# Shaping an antibody interface on phosphoribosylpyrophosphate synthetase

The target, from Salibacter phosphoribosylpyrophosphate synthetase: MSNNQYNTLVEAIKELNNRGYKDELKIYDDLTVEDNNTRINSDDLQIDEHHRFEGMTNPADMSVLYAISKQNKKLGVVVDTYNPKEETAVSKLIQKLEEK

The starting antibody Fv: VH: QVQLVQSGGGVVQPGRSLKLSCLASGYTSRIYTMNWVKQRPGRGLEWIGRIDLRDDTLHYNQDFKDRFTISRDKSKNTLYLQMNSLRPEDTAVYYCARGLDGVILDWGQGTLVTVSS VL: DIQMTQSPSTLSASVGDRVTITCKASENINRVLSWYQQKPGKAPKLLIYGASYLDTGVPSRFSGSGSGTDFTLTISSLQPDDFATYYCGQDYNNRVTFGQGTKVEVK

Co-folded model of the target and the binder:
């Protein structure tokens, strides 16, 4: 797991894509993730690395980029722009994966 | 990755309306913005406005806000530009574009609108 | 609005030349500056973002520099594929503006 080895969110997404992670993963309300029209349960997912960024235009706009895999298969990235007043499917998934 | 496929252009008379469409093929998460950009023939790029997919917040170039409206249909992954009271100076190619964190990453192929009597 | 002033408006060059295009912002935009390439009949294409980071697949002869208000795009050795119009663009304050463009044409 590495922290902030990229300079910007855009750079990190592009570099992780080149490393085999899809640009974006779709997360459903039941906390499953789509891969090639197949739903993958959160129990089968893991966080390989994460990167934290401040927004380039507003430093208060914090985001965390997570690289997600299933066993040894790289799947894609997830960006959490966590709002403490609002919990999203993304933030729920990440919390579940970190608790494992 | 995402491809932005545009439609809805054409030739119209002054004073009429057009609605341009931009279909995002593939998944585009809510961290992105969707933008419209105008380019008159032989001229530079002029930003019209954007919608922030996180909360549907709209930002407009003041020059367009009175006649142009940006909207989207989440279920169809489609962005729209409603153009009203069209004038000859609205003759241009219109691009939809996907943005993130101060960068415009991806551009659609462009849609030509010609306003002529 | 933050105004972006590009220079020159037109640049005549030969293959192999070093090309430098400048872009000046009317106020500090930190490093929130991108460069785009556009060929006739085509959509703009991202070249450089964050003032100096090359987009995927962009040849290493392209480089960008600058921060604050003054930015530069450099092509170290112009190739036939590089004759195009170049735009700088900023998106610092949710009000995107572009430079007027620089046409790089055959000398």
């Amino acid at each position: 797991m590495s922290n902030n080895q990229y300079n910007t969110l855009v750079e990190a997404i592009k570099e992780l894509n080149n490393r085999g992670y899809k640009d974006e993963l779709k997360i459903y309300d039941d906390l499953t993730v789509e891969d090639n029209n197949t739903r993958i349960n959160s129990d089968d997912l893991q966080i390989d690395e994460h990167h934290r960024f401040e927004g380039m235009t507003n430093p208060a706009d914090m985001s965390v980029l997570y690289a997600i895999s299933k066993q040894n298969k790289k799947l894609g990235v997830v960006v959490d722009t966590y709002n403490p007043k609002e919990e999203t499917a993304v933030s729920k998934l990440i919390q579940k994966l970190e608790e494992k | 990755q995402v491809q932005l496929v545009q439609s809805g252009g054409g030739v119209v008379q002054p004073g009429r309306s057009l609605k341009l469409s931009c279909l995002a093929s593939g998944y585009t998460s809510r961290i992105y913005t969707m933008n419209w950009v105008k380019q008159r023939p032989g001229r530079g790029l002029e930003w019209i406005g954007r919608i922030d997919l996180r909360d549907d917040t709209l930002h407009y170039n003041q020059d367009f806000k009175d006649r142009f409206t940006i909207s989207r249909d989440k279920s169809k992954n489609t962005l729209y530009l409603q153009m009203n009271s069209l004038r000859p100076e609205d003759t241009a190619v219109y691009y939809c574009a996907r943005g993130l964190d101060g960068v415009i990453l991806d551009w659609g192929q462009g849609t030509l609108v010609t306003v002529s009597s | 609005d933050i105004q972006m002033t590009q220079s020159p408006s037109t640049l005549s060059a030969s293959v192999g030349d070093r090309v430098t295009i400048t872009c000046k912002a009317s106020e500090n935009i930190n490093r929130v500056l991108s460069w785009y390439q556009q060929k006739p009949g085509k959509a703009p294409k991202l070249l450089i973002y964050g003032a100096s980071y090359l987009d995927t697949g962009v040849p290493s002869r392209f480089s960008g520099s600058g921060s604050g208000t003054d930015f530069t795009l450099t092509i170290s050795s112009l190739q036939p594929d590089d004759f195009a119009t170049y735009y700088c663009g900023q998106d610092y304050n949710n009000r995107v503006t572009f430079g007027q463009g620089t046409k790089v044409e055959v000398k």

The target site includes a helix bearing L9, V10, I13 and K14, strand residues V77 and V79, an acidic loop at D23 and E24, and another loop at M56 and T57. Antibody residues are marked HC (heavy chain) or LC (light chain) and numbered sequentially along each chain; unmarked residues are the target's.

Every effect reported here rests on a computed assessment of a predicted structure, not on measurement. Each step alters the parent sequence, the best design so far.

## The acidic loop, the helix and the M56 loop

Step 1 makes HC Y to E at position 27, HC Y to H at position 32 and LC D to V at position 55. Both tyrosines lie against E24, and the aspartate pairs with K14. Is this variant predicted to bind more strongly?

No, it appears to bind far more weakly, with no reliable pose. Adding an acid beside the acidic loop and removing a salt bridge may both hurt.

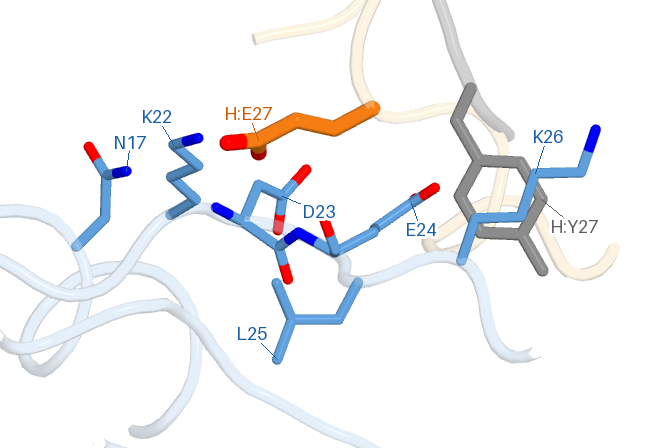
HC Y to E at position 27, overlaid on the parent pose near E24, L25 and K26, with the old side chain gray, the new orange and target residues blue. These views use one predicted model apiece and draw its polar contacts as dashes; a bond that most other predictions lack is treated as absent in the text.

Step 2 repeats HC Y to E at position 27, adding HC D to Y at position 101, where aspartate hydrogen-bonds to the M56 backbone. Is the pair expected to enhance or reduce affinity?

A large reduction is expected. The placement is uncertain, but tyrosine may be too bulky to preserve that bond.

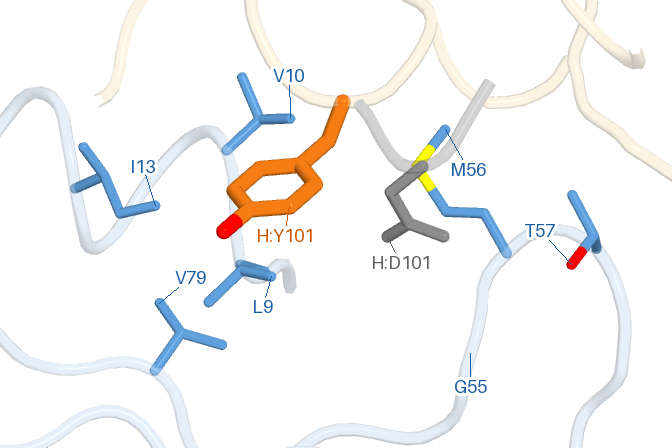
HC D to Y at position 101, near G55, M56 and T57.

Step 3 makes LC Y to F at position 49, which rests on V10, E11 and K14, and LC D to Y at position 55, the partner of K14. Does the variant retain less predicted affinity than the parent sequence?

Yes, far less, and no dependable pose emerges. The missing hydroxyl, the missing charge or both could be responsible.

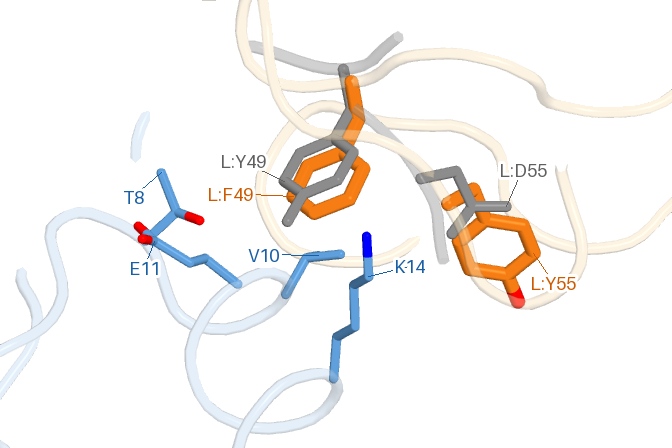
LC Y to F at position 49 and D to Y at position 55, near V10, E11 and K14.

Step 4 alters the same helix contacts with LC Y to R at position 49 and LC D to P at position 55, plus HC Y to T at position 27, beside E24. Would this be a predicted gain or loss for binding?

A large loss, with the pose unresolved. Plausibly K14 now faces a like charge without its acidic partner.

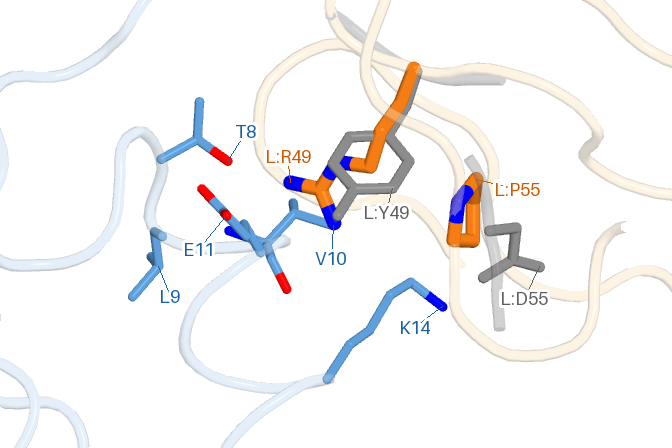
LC Y to R at position 49 and D to P at position 55, overlaid on the parent pose near V10, E11 and K14.

Step 5 makes HC S to D at position 29, whose backbone bonds to E24, and HC L to R at position 105, which grazes V10 and K14. Will the modelled target be bound less tightly?

Yes, much less tightly. No trustworthy pose results, though both replacements could invite repulsion, from E24 and K14 respectively.

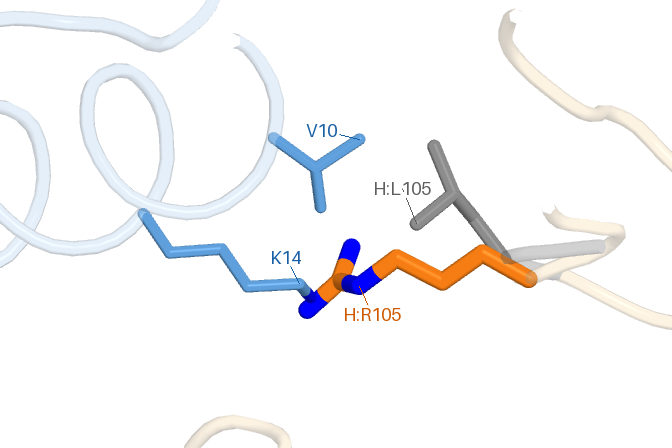
HC L to R at position 105, overlaid on the parent pose near V10 and K14.

Step 6 makes HC Y to D at position 27 and LC Y to V at position 49, whose rings cover E24 through K26 and the helix, respectively. Is stronger binding predicted?

No, it appears far weaker, without a settled pose. Short side chains probably cannot cover the same surfaces.

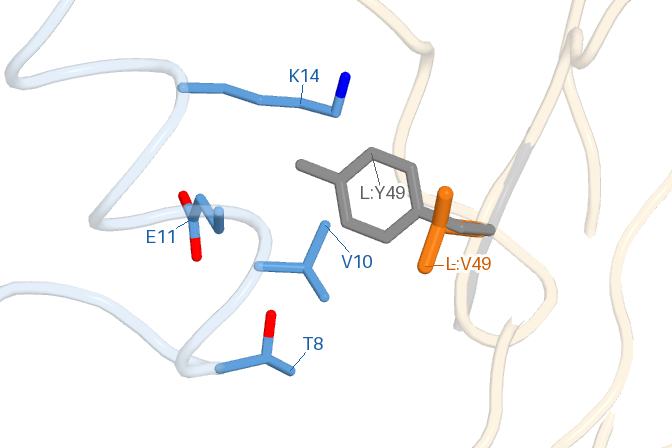
LC Y to V at position 49, overlaid on the parent pose near V10, E11 and K14.

Step 7 makes HC I to L at position 31, HC L to Y at position 100 and HC D to E at position 101. The isoleucine touches V79, the leucine L9 and V10, and the aspartate M56. Is affinity expected to rise or fall?

It is expected to fall sharply, leaving the pose in doubt. These contacts may depend on exact side-chain shape and length.

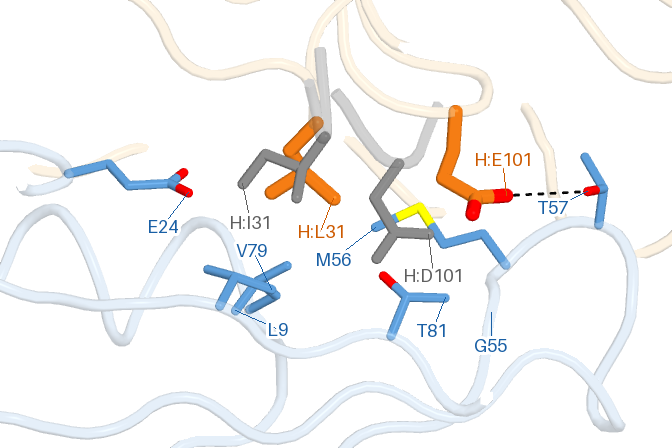
HC D to E at position 101 and I to L at position 31, near L9, M56 and V79.

## The first HC loop and its surroundings

Step 8 makes HC T to N at position 28, which brushes E24, and HC S to F at position 29, whose backbone bonds to it. Does the variant retain less predicted affinity?

No, about the same, so the starting design remains the parent sequence. HC N28 hydrogen-bonds to E24 and the L25 backbone, and HC R30 gains a salt bridge to E24. HC F29 finds no lasting contact, perhaps offsetting those gains.

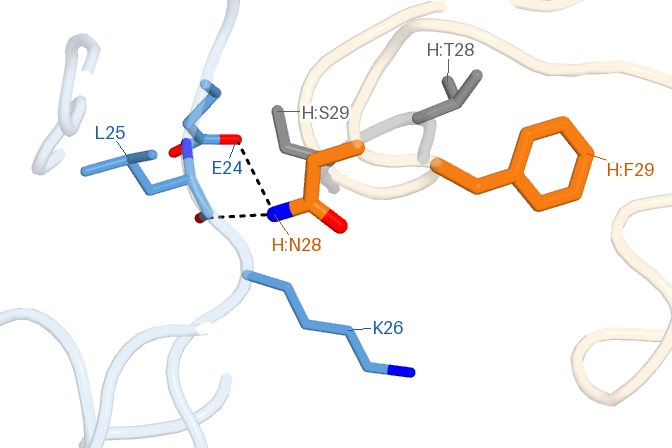
HC T to N at position 28 and S to F at position 29, near E24, L25 and K26.

Step 9 makes HC D to K at position 52, which lacks a regular target partner, and LC Y to W at position 92, which grazes T57. Would binding be predicted to gain or lose?

It gains, and both replacements carry forward. LC W92 brushes M56 and T57, while HC K52 stays unengaged. Elsewhere, HC S29 bonds to the V79 backbone and HC R30 pairs with D80. The edited residues' own contacts explain little, so the benefit may be indirect.

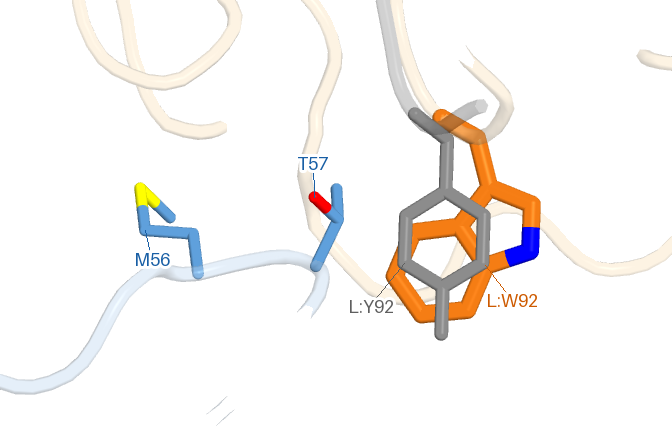
LC Y to W at position 92, beside M56 and T57.

Step 10 makes HC S to Y at position 29, which bonds to E24 and V79, and HC V to A at position 103, which skims V10. Is the target predicted to be held less tightly?

Yes, less tightly. HC Y29 reaches I13, D23, E24 and V77 and bonds to the Y21 backbone, but HC A103 loses touch with V10, and HC R30 with D80. Those losses may outweigh the new packing; the tyrosine cannot be singled out.

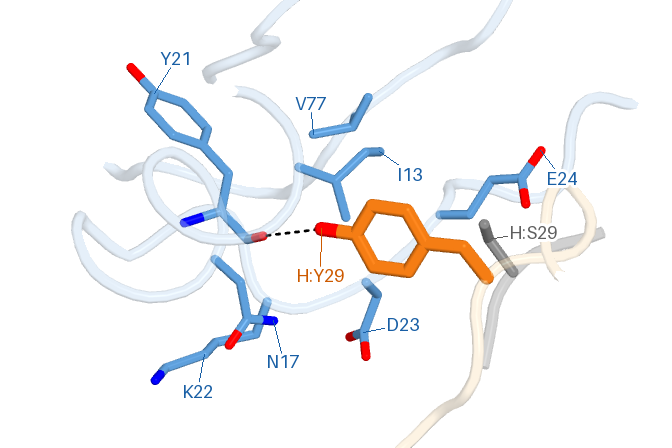
HC S to Y at position 29, near I13, Y21 and V77, with the parent overlaid on the new pose.

Step 11 makes HC S to F at position 29, HC Y to L at position 32 and HC M to E at position 34. The serine bonds to E24 and V79, the tyrosine bonds to E24, and the methionine has no stable target partner. Is stronger binding predicted?

Yes, it appears stronger, and this becomes the parent sequence. The pose shifts: HC F29 settles against I13, D23, E24, V77 and V79, while HC Y27 moves to I13, N17 and D23. Covering this largely hydrophobic patch probably helps. HC L32 and HC E34 make no persistent contact, but might help position the ring, which was idle in step 8.

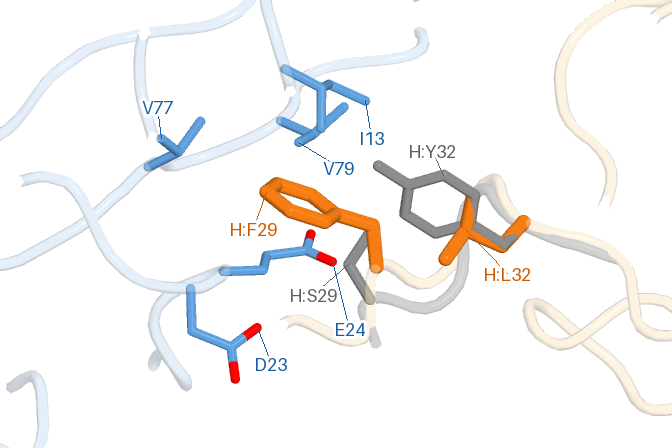
HC S to F at position 29 and Y to L at position 32, near I13, E24, V77 and V79, with the parent overlaid on the new pose.

Step 12 makes HC F to S at position 29, on that patch, HC K to E at position 52, still unengaged, and LC W to Y at position 92, against T57. Is this expected to enhance or reduce affinity?

A large reduction is expected. LC Y92 still meets T57 and HC E52 stays free, but HC S29 keeps only E24. Uncovering the patch is the likeliest cause.

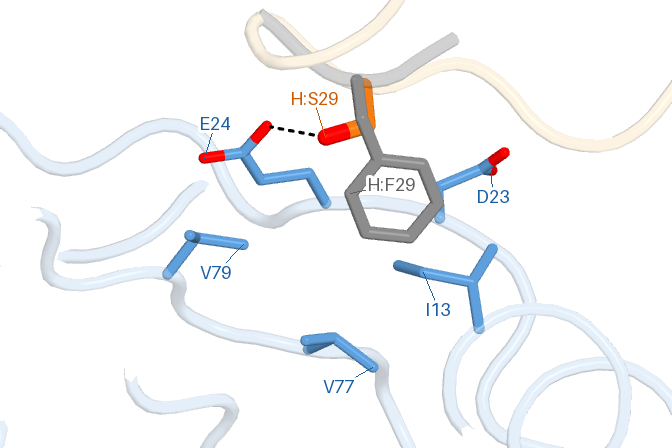
HC F to S at position 29, near I13, E24, V77 and V79.

Step 13 makes HC Y to V at position 27 and HC F to N at position 29, both against I13 and D23, plus HC L to I at position 105, against V10. Does less predicted affinity remain?

Yes, far less. HC I105 keeps V10, but HC V27 only grazes E24 and HC N29 retains only V79, again suggesting that aromatic coverage matters.

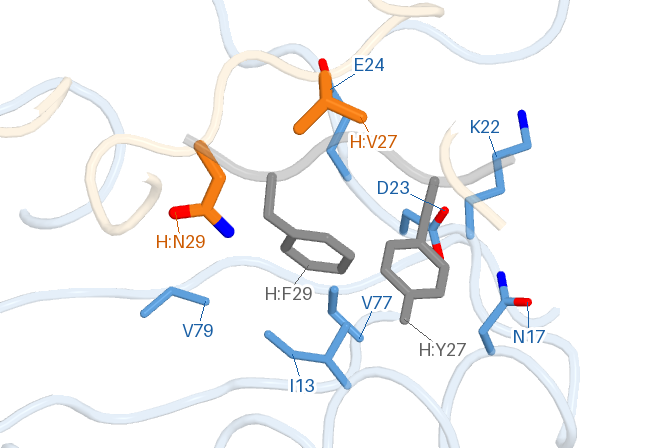
HC F to N at position 29 and Y to V at position 27, near I13, N17, D23 and V79.

## The hydrophobic patch and its polar rim

Step 14 makes HC R to N at position 30, which forms salt bridges with E24 and E86, and LC Y to L at position 49, which bonds to T8 and touches V10 and M56. Would this be a computed gain or loss?

A large loss, with no credible pose. The likely reason is that asparagine lacks the charge and leucine the ring and hydroxyl.

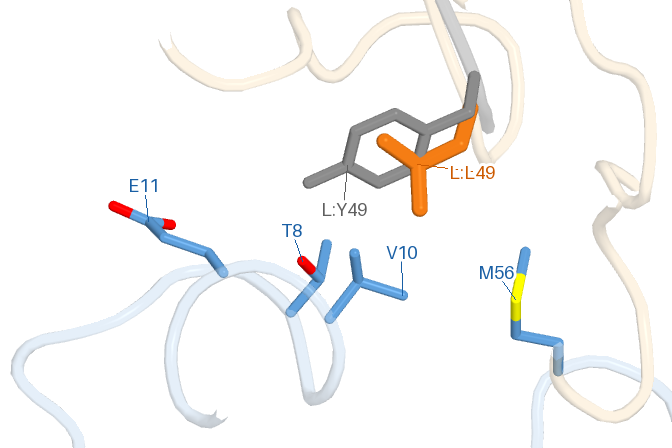
LC Y to L at position 49, near T8, V10 and M56.

Step 15 makes HC F to Y at position 29, on the hydrophobic patch, and HC R to Q at position 54, which pairs with E86. Will the modelled target be bound less tightly?

No, more tightly, and both replacements join the parent sequence. HC Y29 covers I13, E24, V77 and V79, while HC Q54 hydrogen-bonds to T81. A neutral amide may suit this edge while the ring preserves the packing, though neither replacement is tested alone.

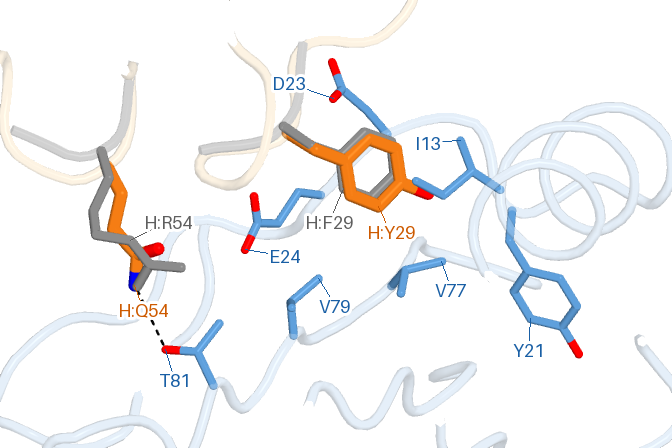
HC F to Y at position 29 and R to Q at position 54, near I13, V77, V79 and T81.

Step 16 makes HC T to V at position 28, whose backbone bonds to D23, and LC D to H at position 91, which brushes T57. Is this variant predicted to bind more strongly?

No, it appears weaker. HC V28 keeps its bond and LC H91 skims M56 and T57, but HC D101 loses its bond to the M56 backbone. The histidine may disturb that neighboring contact.

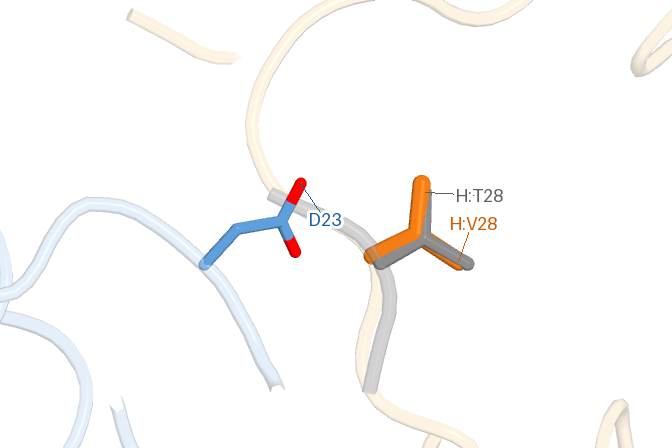
HC T to V at position 28, beside D23.

Step 17 makes HC G to D at position 26, which grazes D23, HC D to W at position 101, which bonds to M56 and T57, and LC Y to H at position 53, against T8. Is affinity expected to be enhanced or reduced?

It is expected to be greatly reduced, and the pose is unreliable. Tryptophan probably cannot reproduce the aspartate's hydrogen bonds, and D23 may repel the new acid.

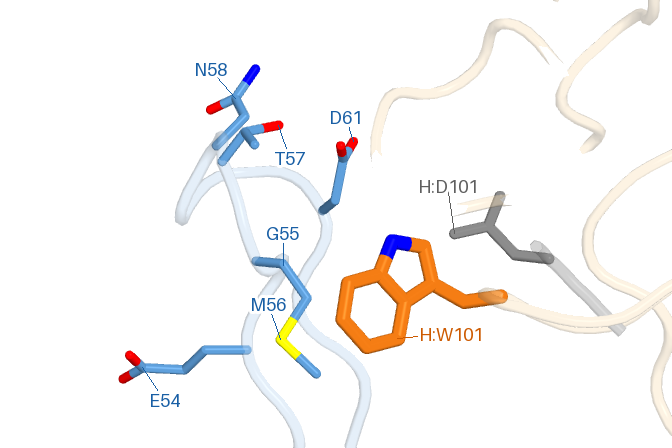
HC D to W at position 101, near M56, T57 and N58.

Step 18 makes HC Y to L at position 29, on the hydrophobic patch, and HC D to N at position 101, bonded to M56 and T57. Does the variant retain less predicted affinity than the parent sequence?

Yes, it retains less. HC L29 keeps I13 and E24 but misses the strand, and HC N101 merely brushes M56. Both reach and charge may matter.

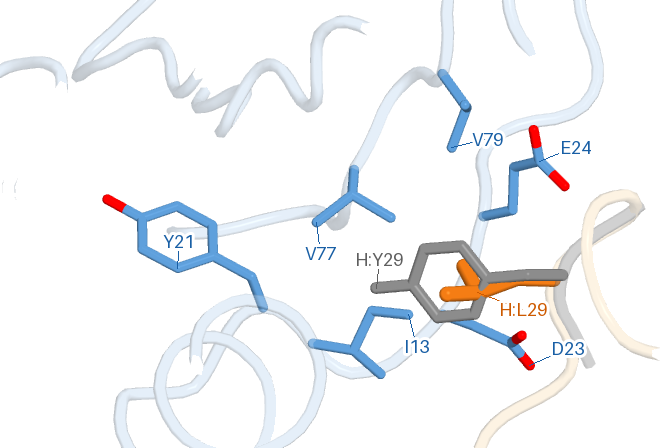
HC Y to L at position 29, near I13, E24, V77 and V79.

## The whole interface

The best design comes from step 15 and is predicted to bind far better than the start. It carries HC Y29, HC L32, HC E34, HC K52, HC Q54 and LC W92.

Its sequence: VH: QVQLVQSGGGVVQPGRSLKLSCLASGYTYRILTENWVKQRPGRGLEWIGRIKLQDDTLHYNQDFKDRFTISRDKSKNTLYLQMNSLRPEDTAVYYCARGLDGVILDWGQGTLVTVSS VL: DIQMTQSPSTLSASVGDRVTITCKASENINRVLSWYQQKPGKAPKLLIYGASYLDTGVPSRFSGSGSGTDFTLTISSLQPDDFATYYCGQDWNNRVTFGQGTKVEVK

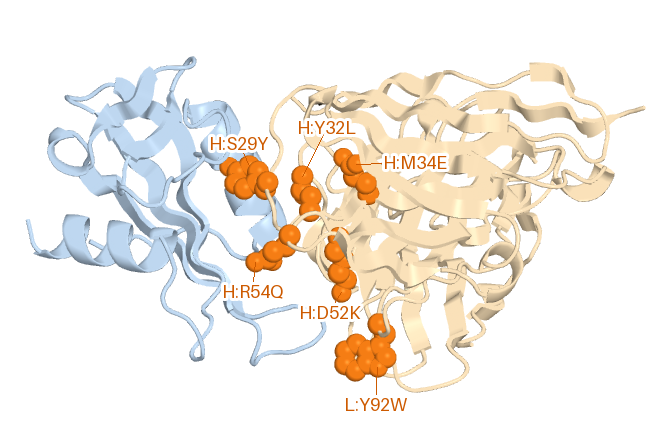
The final complex, with the target pale blue, the binder pale orange and side chains that differ from the start as orange spheres.

The predictions favor a hydrophobic center: aromatic rings at HC 27 and HC 29 over I13, the latter reaching V77 and V79, with aliphatic HC I31, HC L100 and HC L105 around L9 and V10. At the rim they favor matched polar partners: HC R30 for E24, HC Q54 for T81, the short acid HC D101 for M56 and T57, LC Y49 for T8, and LC D55 for K14. LC W92 adds a ring against T57.

They disfavor new acids beside D23 and E24, positive charges near K14, smaller side chains in place of the central rings, and replacement of HC D101 or LC Y49. Because every step combines replacements, each single-position preference remains an inference.